Side-chain swaps in a minibinder against an SRPBCC domain-containing protein

This site, on an SRPBCC domain-containing protein from a Dehalococcoidia bacterium, combines an exposed strand edge, a partly nonpolar helix and scattered charges. A binder must satisfy backbone hydrogen bonds and cover hydrophobic surface without stranding polar groups. All structures and binding outcomes here are computed, not measured.

Target: MNEVRLSVVLPLDQAAAFDLFTNRMSDWWPPDRKYTGPEATLHMEPSGRFWERGTDGAEVECGRVLDWSPPNRLVMDFYKGTDPDHPTRVTVSFVAESEGTRVAILHVPTAASLDLWESRAPLYVASWELCFTSLVAVA

Starting binder, the first working design: RRRARIERENPELYEKMRELFRRIYEALREAGPSASEEERIDIAGEVLKEFFGQPFDRGLVKMFYNAVKRYEELEQ

In silico complex, binder last:
Amino acid sequence: MNEVRLSVVLPLDQAAAFDLFTNRMSDWWPPDRKYTGPEATLHMEPSGRFWERGTDGAEVECGRVLDWSPPNRLVMDFYKGTDPDHPTRVTVSFVAESEGTRVAILHVPTAASLDLWESRAPLYVASWELCFTSLVAVA
Amino acid sequence: RRRARIERENPELYEKMRELFRRIYEALREAGPSASEEERIDIAGEVLKEFFGQPFDRGLVKMFYNAVKRYEELEQ
Repeated sequence: MNEVRLSVVLPLDQAAAFDLFTNRMSDWWPPDRKYTGPEATLHMEPSGRFWERGTDGAEVECGRVLDWSPPNRLVMDFYKGTDPDHPTRVTVSFVAESEGTRVAILHVPTAASLDLWESRAPLYVASWELCFTSLVAVA
Repeated sequence: RRRARIERENPELYEKMRELFRRIYEALREAGPSASEEERIDIAGEVLKEFFGQPFDRGLVKMFYNAVKRYEELEQ
């Protein structure tokens, strides 16, 4: 199974990196990676909902938070690129290092998305690299 | 250097992504500069369909086409 793994060290402590990745996701998620338009906002709640809201009020479910553990870890079912019936699984870790915080993603299929994974994994690699490029730029 | 900061694993997966990008770049170049954005998205969708042996939802095609454009811009 080809899992998607990327990481980067941000010049931030763990709590700041977690906050940037989650509460401030709209500040860095690339406009061209949004389904509801370039001005859409992204919203993630510890209670579990992760969604996108367009300027016309349309909402698209992006995932579901399974583990909200600031400042260390976020785990979510992830629907971008599939749909809510075929979730993939993203684990984001935030590990303190001497020069900042290593933010790492591990993105894998679930049983429900396994049949889609061969075609989605290369696309997720491309998308996460663009996302991390933008994340680095704002950090 | 921002690209040097991002660490990747699974080189086989990255090579598959790069081959897909190459095929899309070639198809778009063959269509030429007069192709509209909608035509370019359609071309990307056909390359994806051929590459993976299955059709893709147009929203997903558009998302990936935008990724290809962004990578092209970053290499300029």

(1) Carrying glutamate 7 to threonine and phenylalanine 52 to histidine, the binder is predicted to bind far more weakly than the working design. Position 7, in the N-terminal loop, keeps its backbone hydrogen bond to target Ser7 but loses its salt bridge to Arg102. On helix 2, the more polar histidine retains target Ser119 but gives up Pro122.

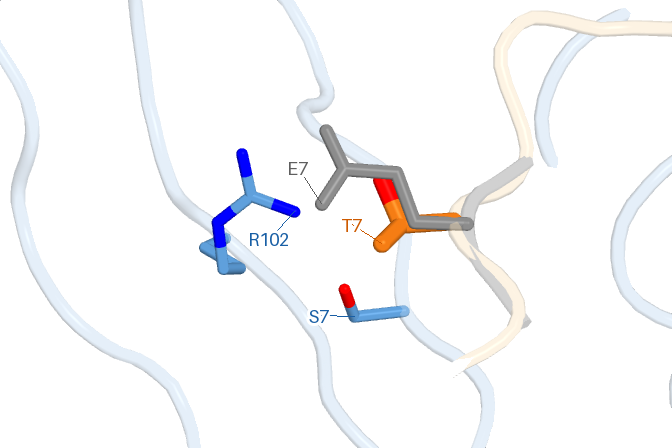
Glutamate 7 to threonine near target Ser7 and Arg102, with the old side chain gray, the new orange and the target blue. These views use one predicted model apiece and draw its polar contacts as dashes; some don't hold up in repeat predictions, and the text doesn't count them.

(2) The variant with methionine 17 to glutamine, glutamine 54 to glutamate and alanine 67 to serine is expected to be less able to bind. On helix 1, glutamine meets the same target residues as methionine (Pro122, Val125, Ala126), but an amide may suit this nonpolar patch less. Binder Ser67 gains a hydrogen bond to target Arg33, while loop position 54 stays peripheral.

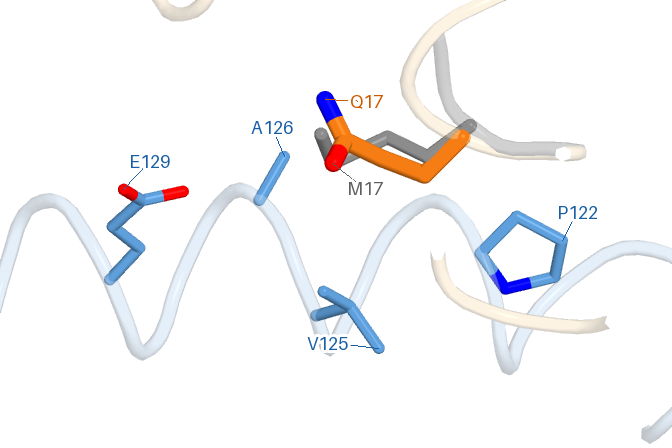
Methionine 17 to glutamine beside target Pro122, Val125, Ala126 and Glu129.

(3) Against the working design, alanine 4 to valine, methionine 17 to lysine and glycine 59 to arginine win on predicted binding. Lysine's hydrocarbon stem preserves methionine's packing while its amine pairs with target Glu129. The previously idle positions 4 and 59 now reach target Val8 and Val136, and Tyr35, respectively. Any could contribute, and all are carried forward.

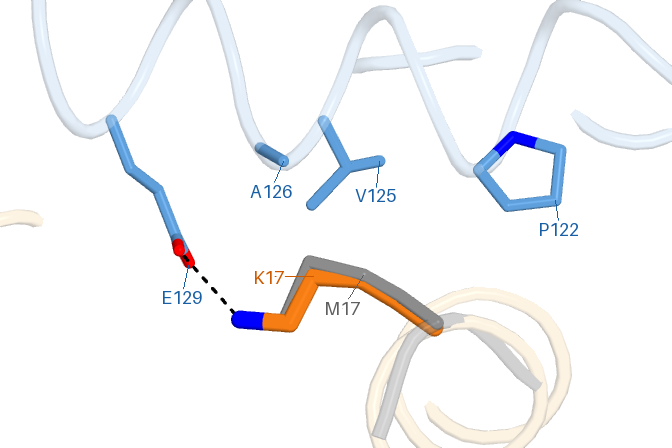
Methionine 17 to lysine beside target Pro122, Val125, Ala126 and Glu129.

(4) With valine 4 to methionine, isoleucine 6 to methionine and leucine 20 to lysine, predicted binding is much weaker. No reliable pose emerges. The branched loop residues had covered target Leu6, Val8, Phe132 and Val136, which flexible methionines may fit poorly; the lysine could also disturb helix 1.

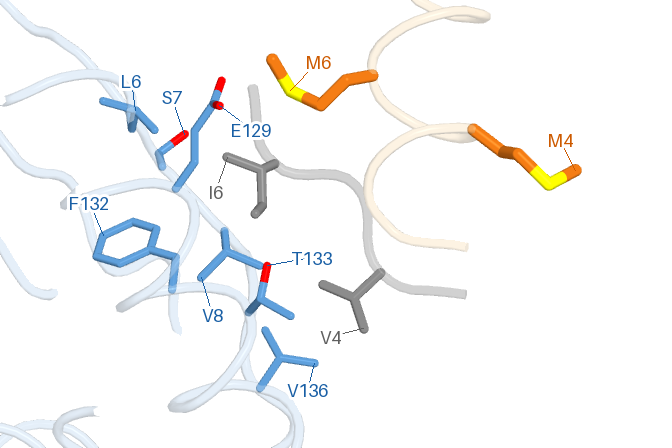
Valine 4 and isoleucine 6 to methionine, overlaid on the earlier pose near target Leu6, Val8, Phe132 and Val136.

(5) Carrying arginine 5 to isoleucine, glutamate 12 to lysine and phenylalanine 52 to asparagine, the binder is modelled as far weaker. Binder Asn52 hydrogen-bonds to target Ser119 and Arg120 but, like histidine, leaves Pro122, suggesting that nonpolar cover matters more here. The other positions scarcely engage the target, though binder Glu9 loses its backbone bond to target Arg5.

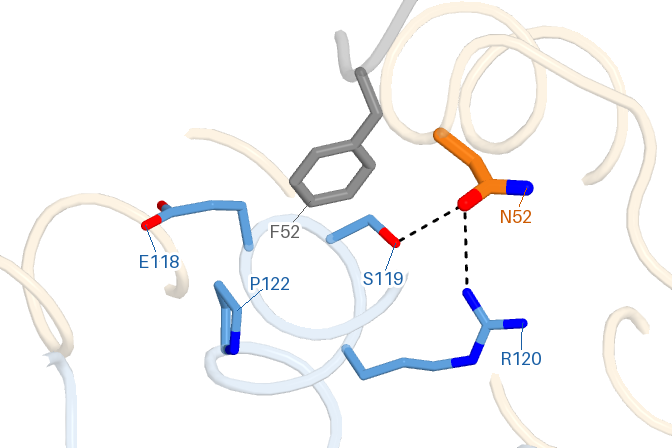
Phenylalanine 52 to asparagine near target Ser119, Arg120 and Pro122.

(6) Phenylalanine 56 to valine with phenylalanine 64 to leucine is expected to leave the binder less able to bind. Leucine, on helix 3, still meets target Leu123. The short valine loses the loop's contact with target Ser119 and Arg120, a plausible cost.

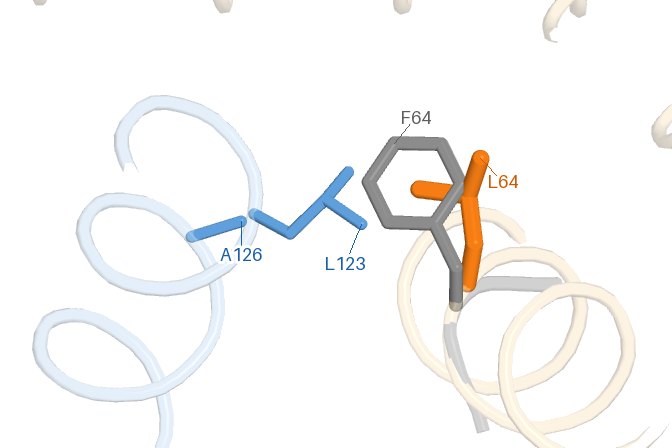
Phenylalanine 64 to leucine near target Leu123 and Ala126.

(7) Phenylalanine 52 to glutamine, arginine 70 to tyrosine and tyrosine 71 to asparagine lose heavily on predicted binding. The complex cannot be placed confidently. The swaps remove the rings that lay against target Pro122 and against Ala126, Glu129 and Leu130, along with binder Arg70's salt bridge to target Asp32.

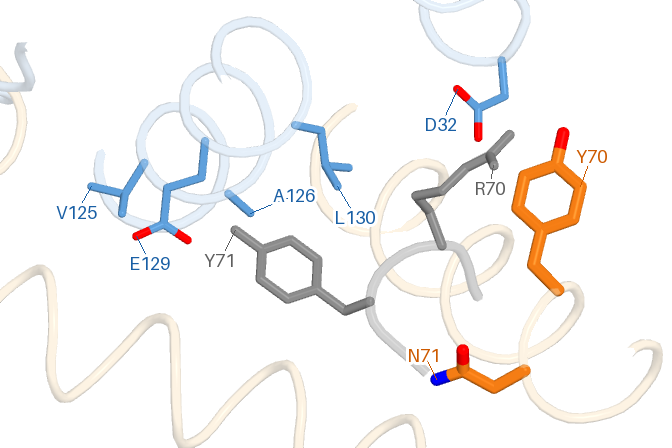
Arginine 70 to tyrosine and tyrosine 71 to asparagine, overlaid on the earlier pose near target Asp32, Glu129 and Leu130.

(8) For leucine 13 to asparagine, lysine 17 to aspartate and phenylalanine 56 to arginine, computed binding falls far below the working design's. The pose is uncertain. Binder Leu13 had nestled among target Asn2, Val4, Ala121, Pro122 and Val125. Asparagine probably fills that space poorly, while aspartate would face the like charge of target Glu129, and arginine that of Arg120.

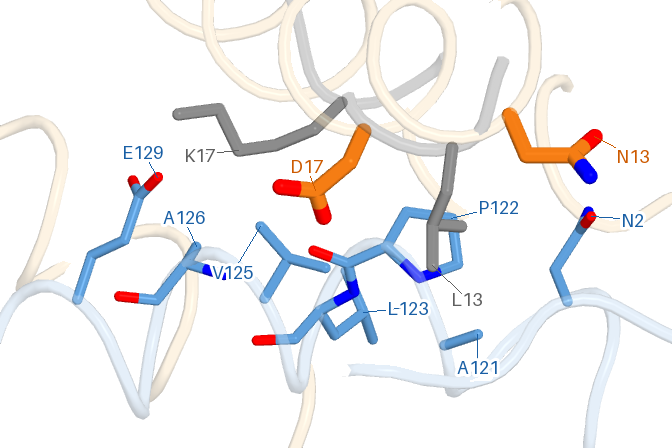
Leucine 13 to asparagine and lysine 17 to aspartate, overlaid on the earlier pose near target Pro122, Val125 and Glu129.

(9) Carrying valine 4 to proline, glutamate 9 to arginine and arginine 70 to leucine, the binder is predicted to bind much more weakly. No dependable pose results. Arginine 9 would turn a salt bridge with target Arg5 into repulsion, leucine cannot pair with target Asp32, and proline may constrain the loop.

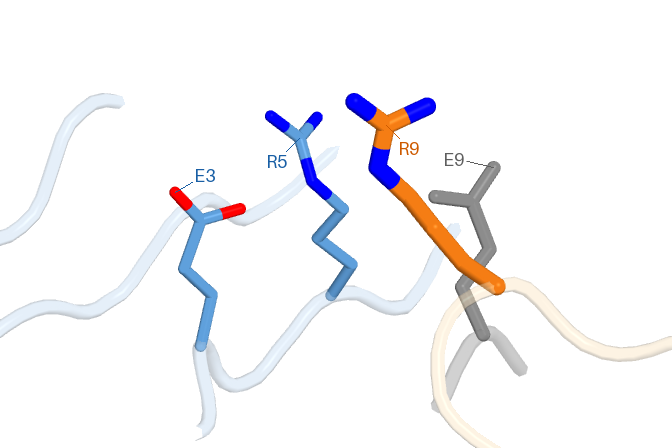
Glutamate 9 to arginine, overlaid on the earlier pose near target Glu3 and Arg5.

(10) The variant with glutamate 7 to valine, lysine 17 to methionine and alanine 67 to serine is expected to be less able to bind. Salt bridges to target Arg102 and Glu129 vanish, and serine again bonds to Arg33. The result fits a benefit from binder Lys17 without isolating it.

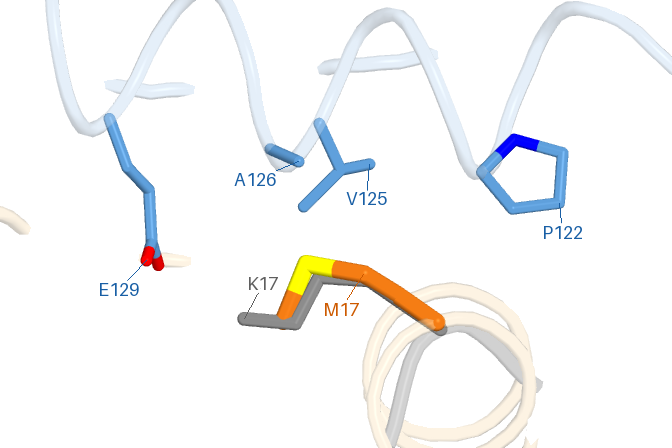
Lysine 17 to methionine beside target Pro122, Val125, Ala126 and Glu129.

(11) Against the working design, arginine 2 to lysine and tyrosine 71 to phenylalanine tie on modelled binding, and are not retained. Phenylalanine forfeits hydrogen bonds to target Ala126 and Glu129 but still covers both and Leu130, so the hydroxyl appears dispensable. Position 2 contributes almost no contact.

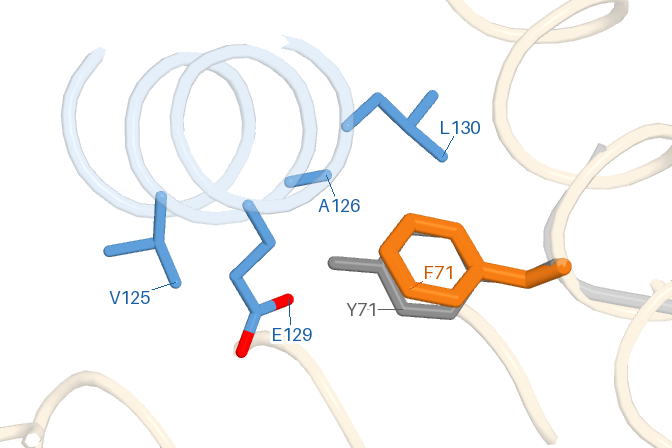
Tyrosine 71 to phenylalanine near target Ala126, Glu129 and Leu130.

(12) With valine 61 to alanine and glutamate 73 to alanine, predicted binding is on par with the working design's. Neither helix 3 position steadily touches the target before or after, which may explain the tolerance. The swaps are set aside.

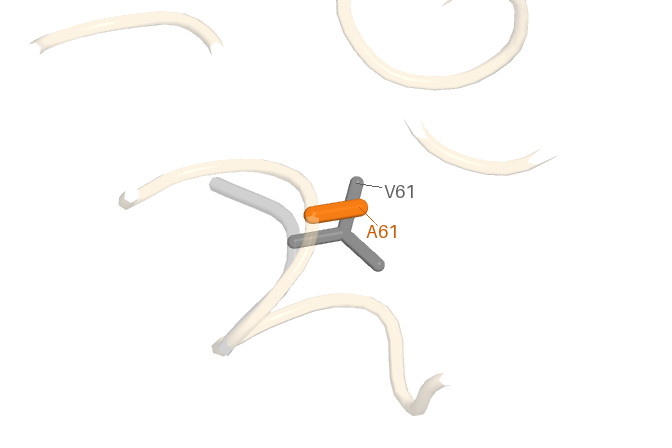
Valine 61 to alanine, with no target residue close enough to draw.

(13) Carrying tyrosine 14 to leucine, leucine 48 to lysine and alanine 67 to arginine, the binder is computed to be far weaker. No convincing pose is found. All three originals only graze the target, so lost contacts explain little. Arginine may crowd and repel target Arg33, or the other swaps may unsettle the binder's fold.

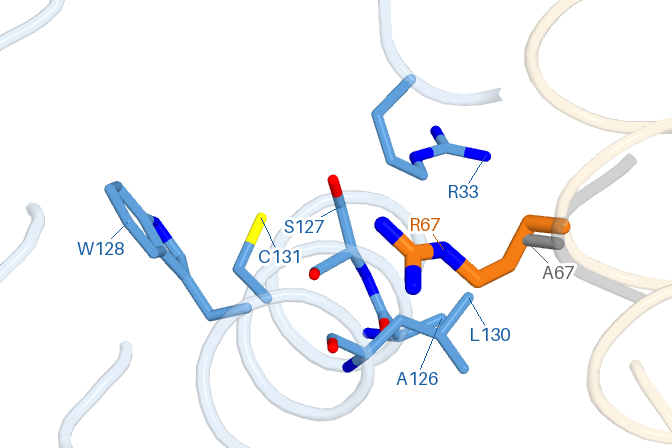
Alanine 67 to arginine, overlaid on the earlier pose near target Arg33, Ser127 and Leu130.

(14) Lysine 62 to arginine, methionine 63 to aspartate and phenylalanine 64 to methionine are expected to leave the binder better able to bind, and are carried forward. Position 62 stays clear of the target, and methionine keeps target Leu123. Aspartate sheds packing on the target's Arg33 to Tyr35 loop but retains the backbone bond to Arg33, while binder Asn66 gains a bond to target Asp32. A negative charge may suit this basic loop, though contacts alone leave the gain unclear.

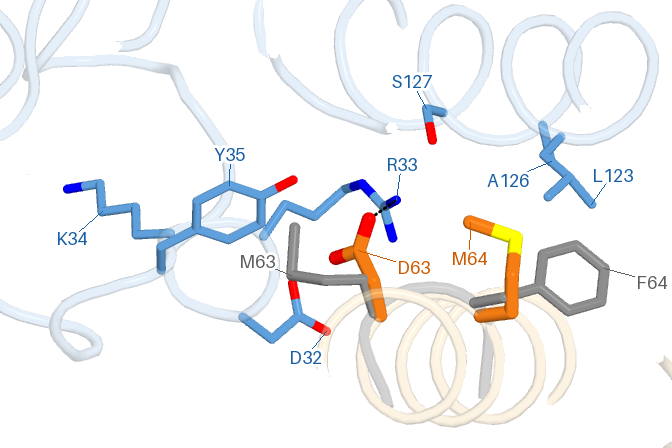
Methionine 63 to aspartate and phenylalanine 64 to methionine near target Arg33, Lys34, Tyr35 and Leu123.

(15) Glutamate 7 to tyrosine and glutamate 9 to tryptophan tie with the working design on predicted binding, and are not kept. Salt bridges to target Arg102 and Arg5 disappear, as does the backbone bond to Ser7. Tryptophan rests against target Arg5 and may compensate. The Arg102 bridge therefore seems inessential, and an incomplete explanation for candidates 1 and 10.

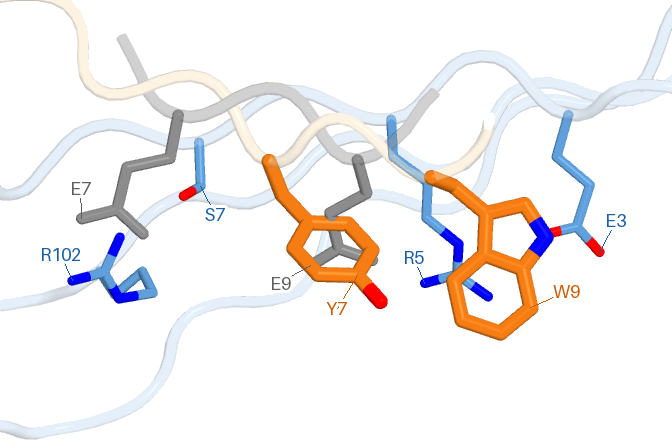
Glutamate 7 to tyrosine and glutamate 9 to tryptophan near target Arg5, Ser7 and Arg102.

(16) For leucine 13 to glutamate, lysine 16 to arginine and leucine 60 to valine, computed binding is much weaker. Glutamate bonds to target Asn2 but abandons Val4, Pro122 and Val125. Arginine trades a salt bridge with target Glu118 for a bond to its backbone, and valine withdraws from Arg120 and Leu123. Lost nonpolar packing is a plausible cause.

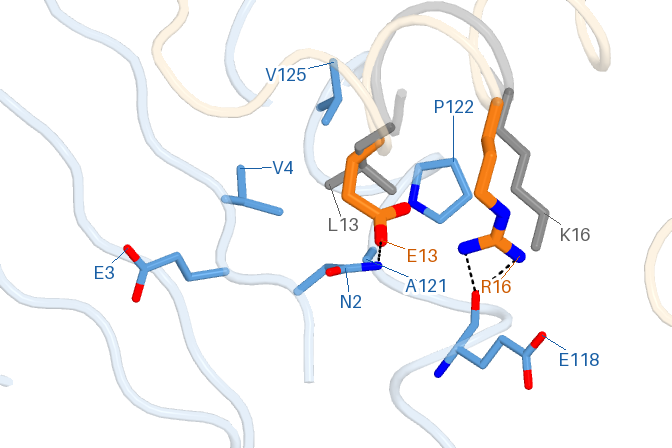
Leucine 13 to glutamate and lysine 16 to arginine near target Asn2, Glu118, Pro122 and Val125.

(17) Carrying arginine 2 to lysine and tyrosine 71 to phenylalanine, the binder is predicted to bind more strongly than the present working design, and both swaps are kept. The ring again holds its packing without hydrogen bonds, and position 2 makes no steady contact. Binder Arg8, Lys17 and Leu74 gain contact with target Leu6, Val125 and Thr133, respectively, while bonds to Asp32 lapse. This pair tied in candidate 11, so its effect may depend on the intervening helix 3 swaps.

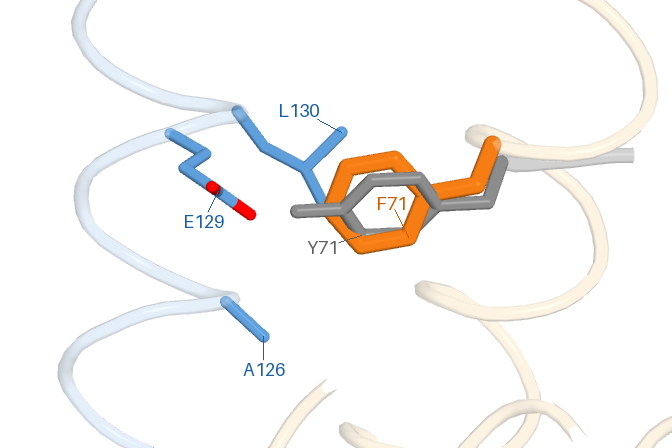
Tyrosine 71 to phenylalanine beside target Ala126, Glu129 and Leu130.

(18) The variant with glutamate 9 to aspartate, leucine 13 to methionine and lysine 16 to glutamate is expected to be far less able to bind. Aspartate loses the backbone bond to target Arg5, and methionine slips off Val4. At position 16, a salt bridge to target Glu118 gives way to a probably repulsive like charge.

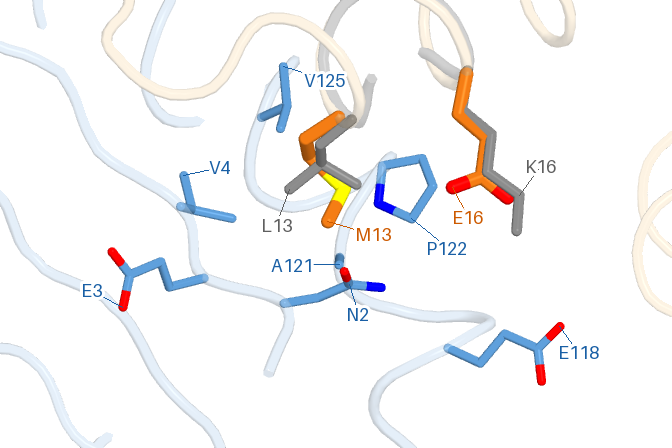
Leucine 13 to methionine and lysine 16 to glutamate near target Val4, Glu118 and Pro122.

(19) Leucine 48 to alanine, phenylalanine 56 to leucine and aspartate 63 to histidine tie on modelled binding, and are not adopted. The first two positions end with little or no target contact. Histidine keeps the backbone bond to target Arg33 and adds packing on Arg33 and Tyr35, perhaps offsetting those losses. Neither a ring at 56 nor an acid at 63 appears obligatory.

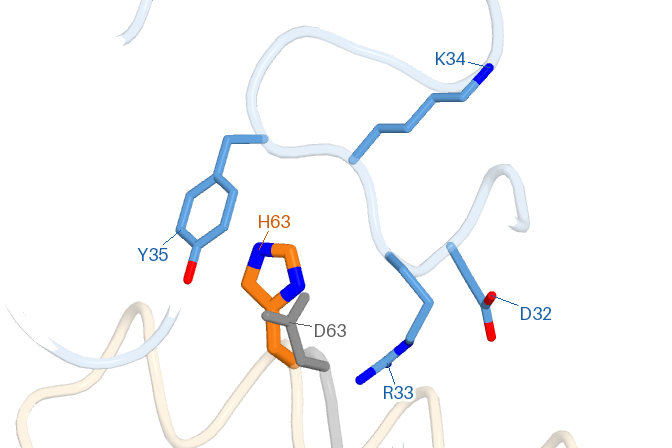
Aspartate 63 to histidine near target Arg33, Lys34 and Tyr35.

The best design is candidate 17, which includes the swaps of candidates 3 and 14. Its interface is confidently modelled, and its predicted binding far exceeds the starting binder's.

Final binder: RKRVRIERENPELYEKKRELFRRIYEALREAGPSASEEERIDIAGEVLKEFFGQPFDRRLVRDMYNAVKRFEELEQ

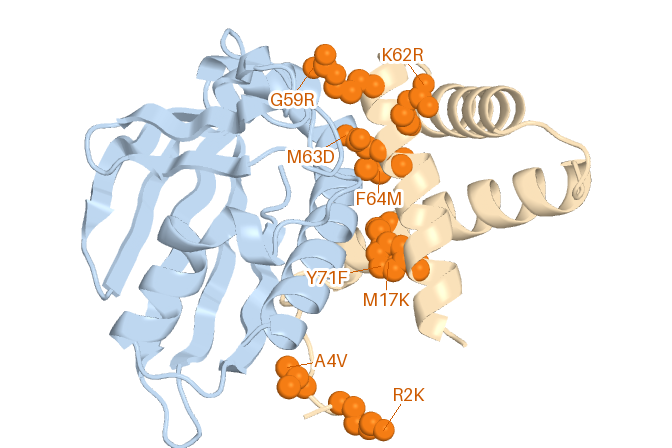
The final complex, with the target pale blue, the binder pale orange and side chains that differ from the start as orange spheres.

The predictions favor nonpolar cover of the target helix, edged by complementary charge, although grouped swaps leave individual roles inferred. Binder Leu13 and Phe52 flank target Pro122, Leu60 and Met64 meet Leu123, and an aromatic ring at 71 covers Ala126 and Leu130 without needing a hydroxyl. Lysines at binder positions 16 and 17 both pack and pair with target Glu118 and Glu129. In the binder's N-terminal loop, branched Val4 and Ile6 cover hydrophobic surface, while positions 7 and 9 follow the target strand and accept glutamates or, together, aromatic residues. Binder Arg59 and the backbone at 63 engage the target's Arg33 to Tyr35 loop. The predictions disfavor polar residues at 52, replacing Leu13, shortening Leu60, acids at 16 or 17, and arginine at 9, 56 or 67, each near a target arginine.